The target is an ImmA/IrrE family metallo-endopeptidase, or possibly one domain of it. Its site consists mostly of loops, with some strand and helix, and is rich in arginine and lysine.

Target sequence: MKTRKWPVLPRRVQCVGGPVVVKRRKGLLTEDGREAWGLWDAEHRTIWIAPRLRREMQWRVFFHEAMHVCLSDSGLENVLPVDGVEALCDAVASARIVERLG

Starting binder: MKEYIYDISKLAGNLSFEEKADKALTFFEEEEDAAPENDGKLSIENGKPVVSLDIYFFDEGDEYPVKISEISKDIFSVIVLN

Folding the sequences together gives this model.
Amino acid sequence: MKTRKWPVLPRRVQCVGGPVVVKRRKGLLTEDGREAWGLWDAEHRTIWIAPRLRREMQWRVFFHEAMHVCLSDSGLENVLPVDGVEALCDAVASARIVERLG
Amino acid sequence: MKEYIYDISKLAGNLSFEEKADKALTFFEEEEDAAPENDGKLSIENGKPVVSLDIYFFDEGDEYPVKISEISKDIFSVIVLN
């Protein structure tokens, strides 16, 4: 029994605002120029994931960015404080990791 | 080059080639402590589908090209080209 195995990330996920593509890209940066492990690109509806992440970290990053998609698609991201949005995305990612598959 | 063989028949079902390849890749990554460097690309080699990608091996600190193919029903080969 493999209680901590994580499957390969989906290549595509259906969201409220339409399909989102999941792809890998090197050199992801935050707005302040720091290295980032994930990025929600609303213009191209793409979640970008850094290469060389172990499976659990890939899923943590994916859950974080997927919450950005949800907030963006619902129109809430623009009416919430920036620090609050990041905290929410982190909290959701942590909760989904703990929830596990099953 | 080194070949790793995975039997995914117990995962059941009507999965596409790419979905089955993804299952085999999951086993490989966990077994060898490795992670994708890039997304897999589908191609046809000798009339059969193949997924190709670069894989980073954490213990070795190196990356190598890898090819994933179905060598018999639900039996997958992961070949590391080193």

All structures were computed, and each effect on binding was a judgment of the modelled interface, not a measurement. Every mutant was built on, and compared with, the best binder so far, called the template. Residues belong to the binder unless marked as the target's.

## Positions 30 and 36

Engineered into the starting binder, tyrosine in place of both Glu30 and Pro36 was predicted to loosen binding greatly. Helix residue Glu30 had formed a salt bridge with target Lys5, while strand residue Pro36 had rested against target Arg24 and shared a backbone hydrogen bond with target Arg52. The mutant had no reliable pose, and neither change could be blamed alone.

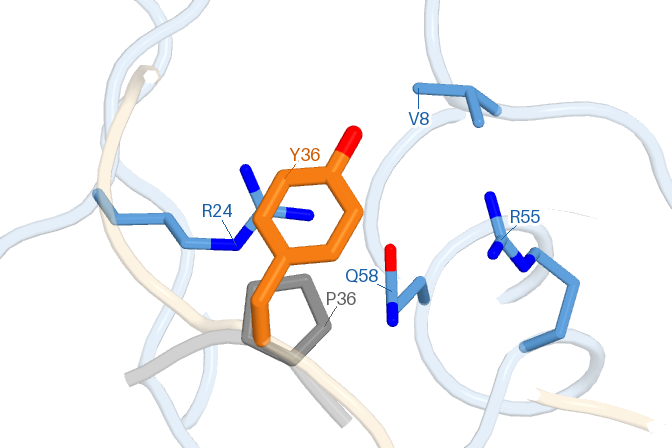
Tyrosine (orange) in place of Pro36 (gray), overlaid on the template's pose near target Val8, Arg24, Arg55 and Gln58 (blue). Throughout, dashed lines are the polar contacts of just the one model drawn; only those that persist from model to model count as bonds in the text.

## Position 22

Next came glutamine in place of Asp22, which worsened predicted binding. This helix aspartate had touched target Val8 and paired with target Arg11. The mutant could not be placed with confidence, but losing the charge that complemented the arginine was a plausible cause.

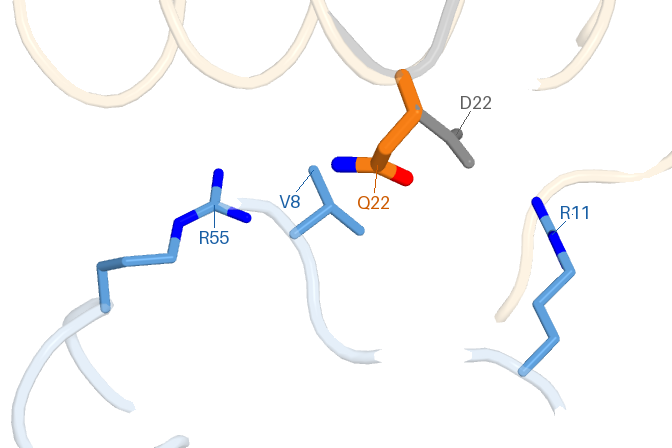
Glutamine in place of Asp22, overlaid on the template's pose near target Val8, Arg11 and Arg55.

## Positions 37 and 63

For lysine in place of Glu37 and leucine in place of Glu63, predicted affinity went down. Both glutamates had formed salt bridges with target Arg52, and loop residue Glu37 also reached target Lys26. No dependable pose emerged, though a lysine facing these basic residues may have been repelled.

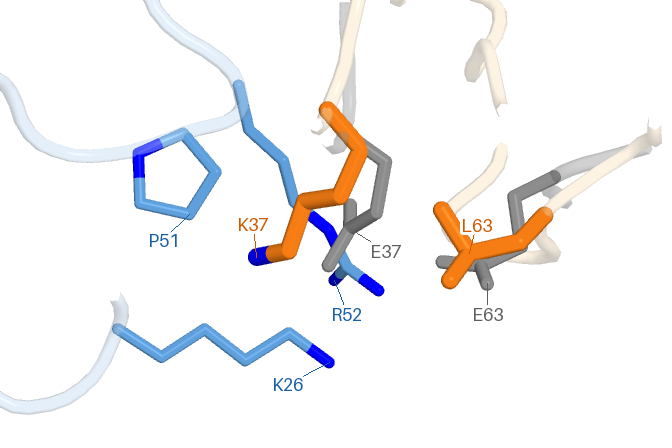
Lysine in place of Glu37 and leucine in place of Glu63, overlaid on the template's pose near target Lys26, Pro51 and Arg52.

## Position 30

With methionine in place of Glu30, modelled binding came out weaker than the template's. The pose was uncertain. Methionine is long and flexible like glutamate but uncharged, so it could not have kept the salt bridge to target Lys5.

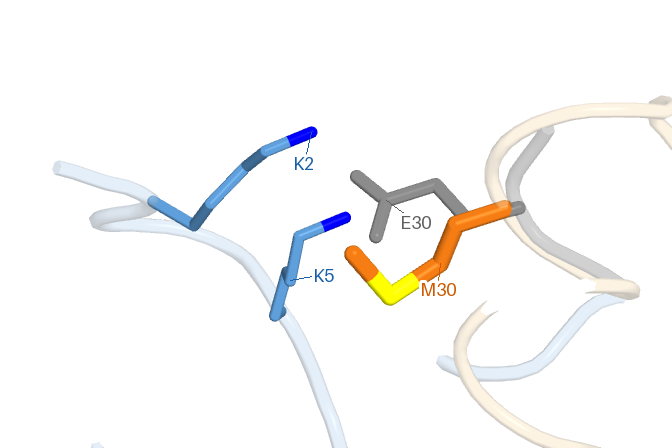
Methionine in place of Glu30, overlaid on the template's pose near target Lys2 and Lys5.

## Position 36

Glutamate in place of Pro36 was predicted to favor complex formation, and this mutant became the template. The binder shifted, and position 36 traded its contacts with target Arg24 and Arg52 for a salt bridge to target Arg11, against which Asp22 and Leu25 also settled. Salt bridges from Glu29 to target Arg55 and from Asp33 to target Arg54 were lost. An extra acid probably suited so basic a surface.

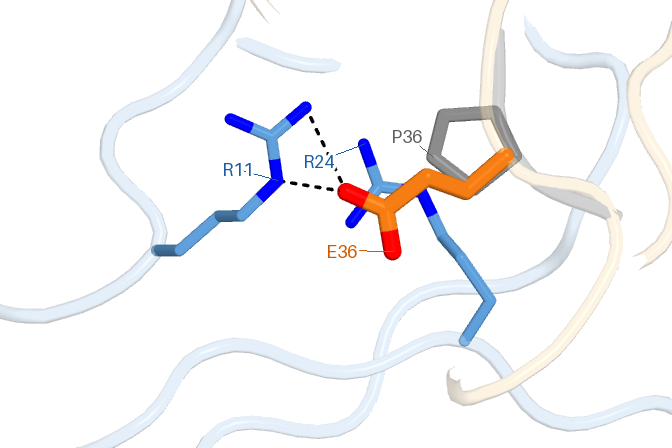
Glutamate in place of Pro36 near target Arg11 and Arg24, with the old binder overlaid on the new pose.

## Positions 33 and 63

Introduced together, asparagine in place of Asp33 and serine in place of Glu63 tightened predicted binding, and both were kept. Loop position 33, by then paired with target Arg55, switched to a hydrogen bond with target Arg54. Strand position 63 gave up its salt bridge and only grazed target Arg52.

The binder moved again, bringing Leu25 onto target Val8, Thr26 onto target Pro7, and Asp22 into a salt bridge with target Arg11. The gain may have come from this reseating, and neither change could be credited alone.

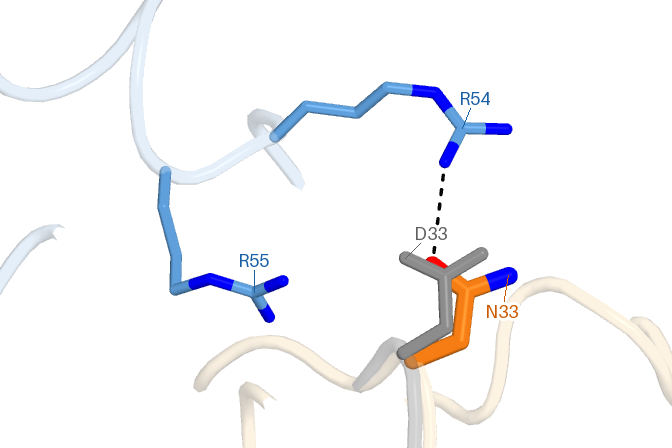
Asparagine in place of Asp33 near target Arg54 and Arg55, with the old binder overlaid on the new pose.

## Positions 25 and 36

The next mutant carried histidine in place of both Leu25 and Glu36, which sharply worsened predicted binding. Leu25 had leaned on target Val8. In this template, Glu36 had a salt bridge to target Arg24, a hydrogen bond to target Gln58 and the backbone link to target Arg52. The new pose was unreliable, but histidine probably replaced neither an aliphatic contact nor a negative charge well.

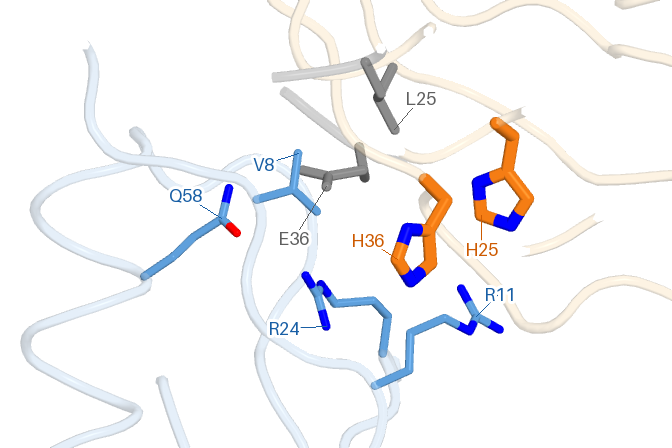
Histidine in place of Leu25 and Glu36, with target Val8, Arg11, Arg24 and Gln58.

## Position 39

For glutamate in place of Asp39, computed affinity fell. The loop aspartate had gripped target Arg24 through a salt bridge and a hydrogen bond to its backbone. Glutamate kept only the packing against target Lys23, and helix contacts with target Pro7, Val8 and Arg11 were lost. Since the charge was unchanged, the extra length seemed responsible.

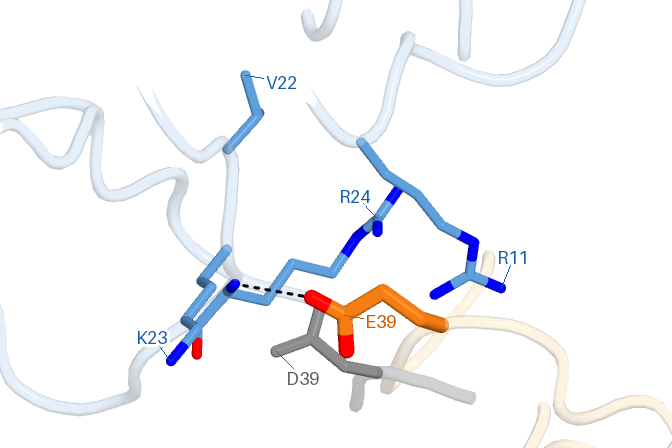
Glutamate in place of Asp39, with target Arg11, Val22, Lys23 and Arg24.

## Positions 33 and 39

With tryptophan in place of Asn33 and threonine in place of Asp39, predicted binding came out far weaker. No trustworthy pose was found. Threonine lacked the charge to pair with target Arg24, and bulky tryptophan may have disrupted the hydrogen bond to target Arg54.

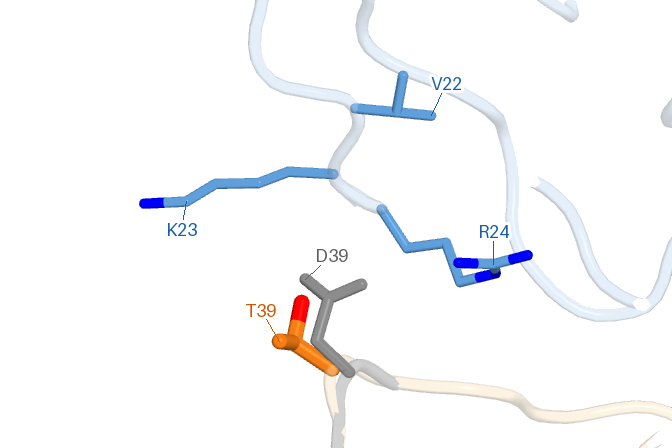
Threonine in place of Asp39, overlaid on the template's pose near target Val22, Lys23 and Arg24.

## Position 36 again

Proline in place of Glu36, restoring the starting residue, was predicted to strongly disfavor complex formation. Proline kept the packing against target Arg24 and the backbone bond to target Arg52, but lost the salt bridge to the former and the hydrogen bond to target Gln58. This pointed to the carboxylate as glutamate's advantage.

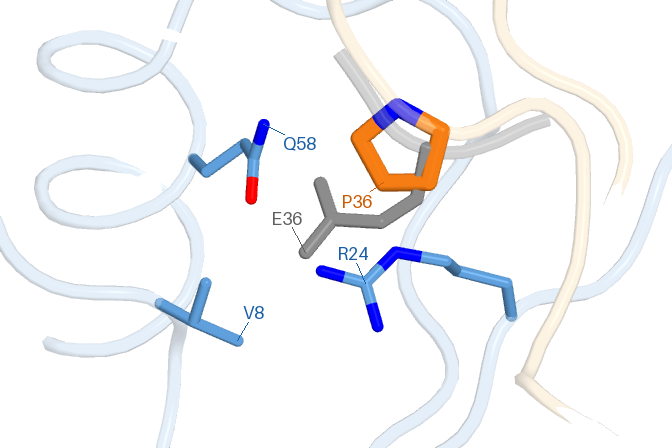
Proline in place of Glu36, with target Val8, Arg24 and Gln58.

## Positions 26 and 56

Built into the template, aspartate in place of Thr26 and histidine in place of Tyr56 loosened modelled binding greatly. Helix residue Thr26 had touched target Pro7 and hydrogen-bonded to the backbone of target Val8, while strand residue Tyr56 lay against target Arg52. Without a firm pose the cause stayed open, though a charge may fit poorly beside nonpolar residues.

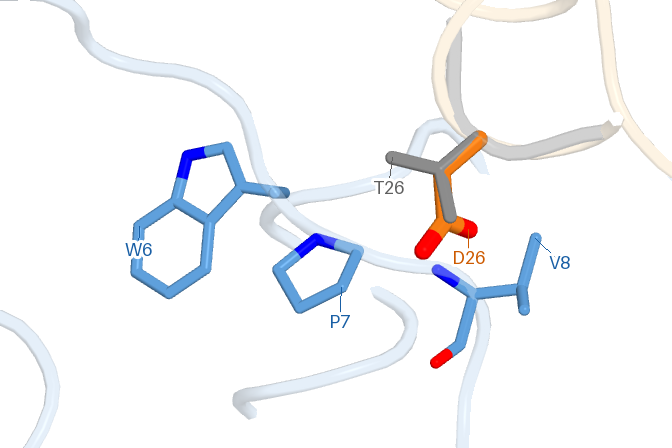
Aspartate in place of Thr26, overlaid on the template's pose near target Trp6, Pro7 and Val8.

## Positions 27 and 58

Then came glutamate in place of Phe27 and aspartate in place of Phe58, which made predicted binding much worse. Loop residue Phe58 had packed against target Arg52 and Arg54, whereas aspartate scarcely reached the former, and the binder shifted. Position 27 had no stable target contact before or after, so any effect there may have involved the binder's fold. Added acids apparently could not make up for the lost rings.

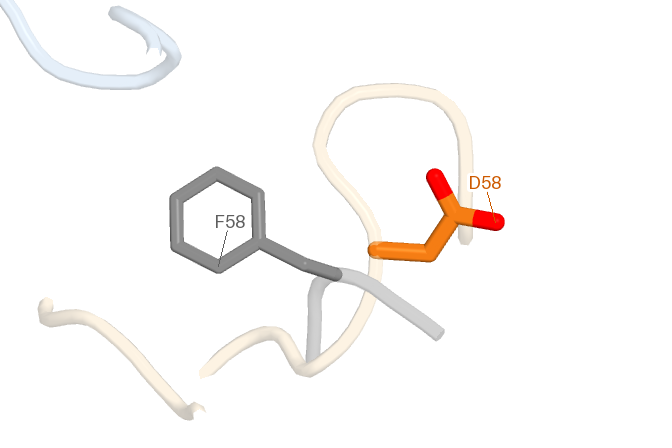
Aspartate in place of Phe58, with the old binder overlaid on the new pose and no target residue near enough to draw.

## Arginine at position 30

For arginine in place of Glu30, predicted affinity dropped steeply. Glutamate had only brushed target Arg4, Trp6 and Arg55, and arginine brushed just the last, so direct contacts explained little. Longer-range repulsion from the basic surface was a possible cause.

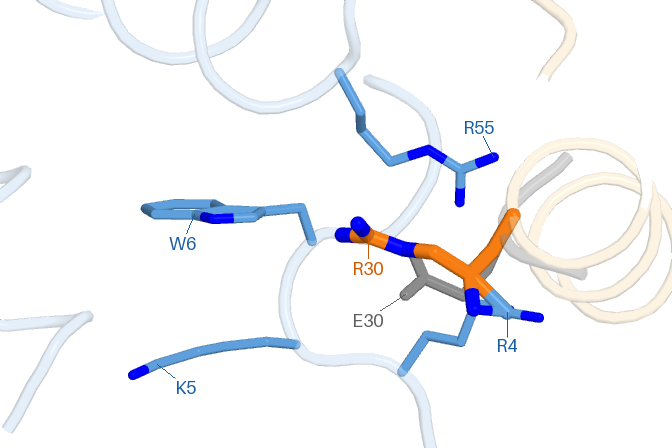
Arginine in place of Glu30, with target Arg4, Lys5, Trp6 and Arg55.

## Methionine at position 30

With methionine in place of Glu30, now on the updated template, computed binding came out far weaker. The pose was unresolved. That a neutral residue also fared badly suggested that glutamate's charge mattered despite its marginal contacts.

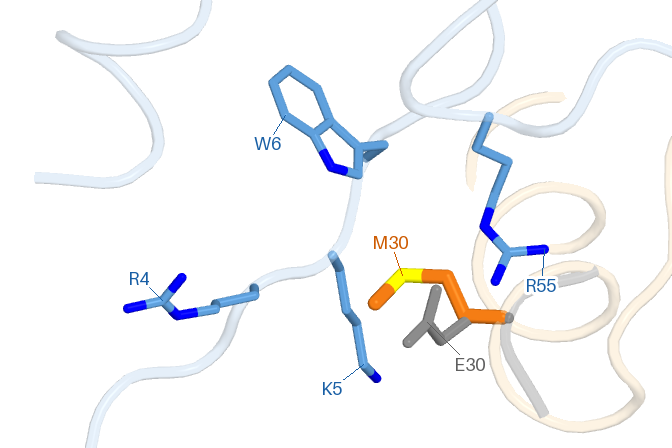
Methionine in place of Glu30, overlaid on the template's pose near target Arg4, Lys5, Trp6 and Arg55.

## Positions 22 and 25

Leucine in place of Asp22, together with tyrosine in place of Leu25, was predicted to disfavor complex formation heavily. Leu22 still touched target Val8 but could not pair with target Arg11. Tyr25 only skimmed target Val8, where leucine had packed, and Glu36 no longer packed against target Arg24. As with glutamine earlier, removing the acid at position 22 may have contributed.

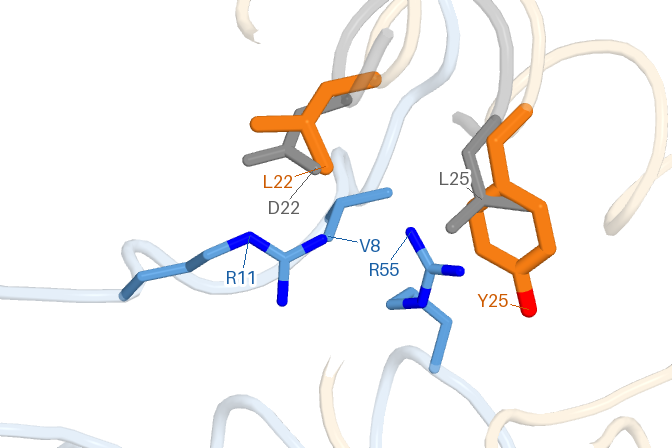
Leucine in place of Asp22 and tyrosine in place of Leu25, with target Val8, Arg11 and Arg55.

## Position 37

Engineered into the template, aspartate in place of Glu37 tightened predicted binding and was kept. The shorter acid retained the packing and salt bridge with target Arg52 but let go of target Lys26. The contacts did not explain the gain, although a less flexible side chain may cost less to hold in place.

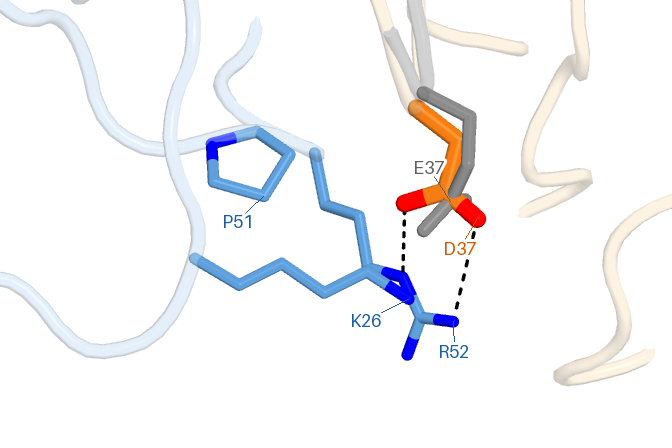
Aspartate in place of Glu37, with target Lys26, Pro51 and Arg52.

## What the predictions favored

The best design carried Asn33, Glu36, Asp37 and Ser63. It had a confidently modelled interface and was predicted to bind far better than the starting binder.

Final binder: MKEYIYDISKLAGNLSFEEKADKALTFFEEEENAAEDNDGKLSIENGKPVVSLDIYFFDEGDSYPVKISEISKDIFSVIVLN

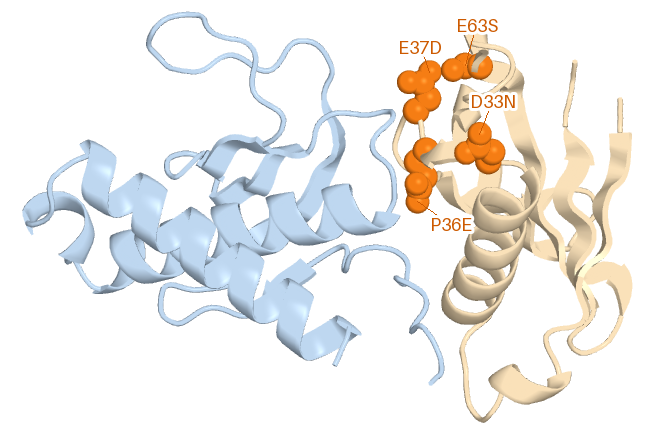
The final complex, with the target pale blue, the binder pale orange and side chains that differ from the start as orange spheres.

The predictions favored well-placed acids facing the target's arginines: Asp22 for Arg11, Glu29 for Arg55, Glu36 for Arg24 and Arg55, Asp37 for Arg52, and Asp39 for Arg24. Length counted, with aspartate preferred over glutamate at 37 and 39, and Glu30 was worth keeping even at the interface's edge. Around these, the best design used small polar residues for hydrogen bonds, Thr26 to target Arg55 and Asn33 to target Arg54. Ala35 and aromatic Tyr56 packed against target Arg52, and aromatic Phe58 against target Arg54.

The predictions argued against removing the acids at 22, 30 and 36 and, from paired changes only, against losing those at 37 and 39 or replacing Leu25, Tyr56 or Phe58. They did not reward negative charge everywhere: mutants adding acids at 26, or at 27 and 58, fared much worse, while the one neutralizing 33 and 63 fared better.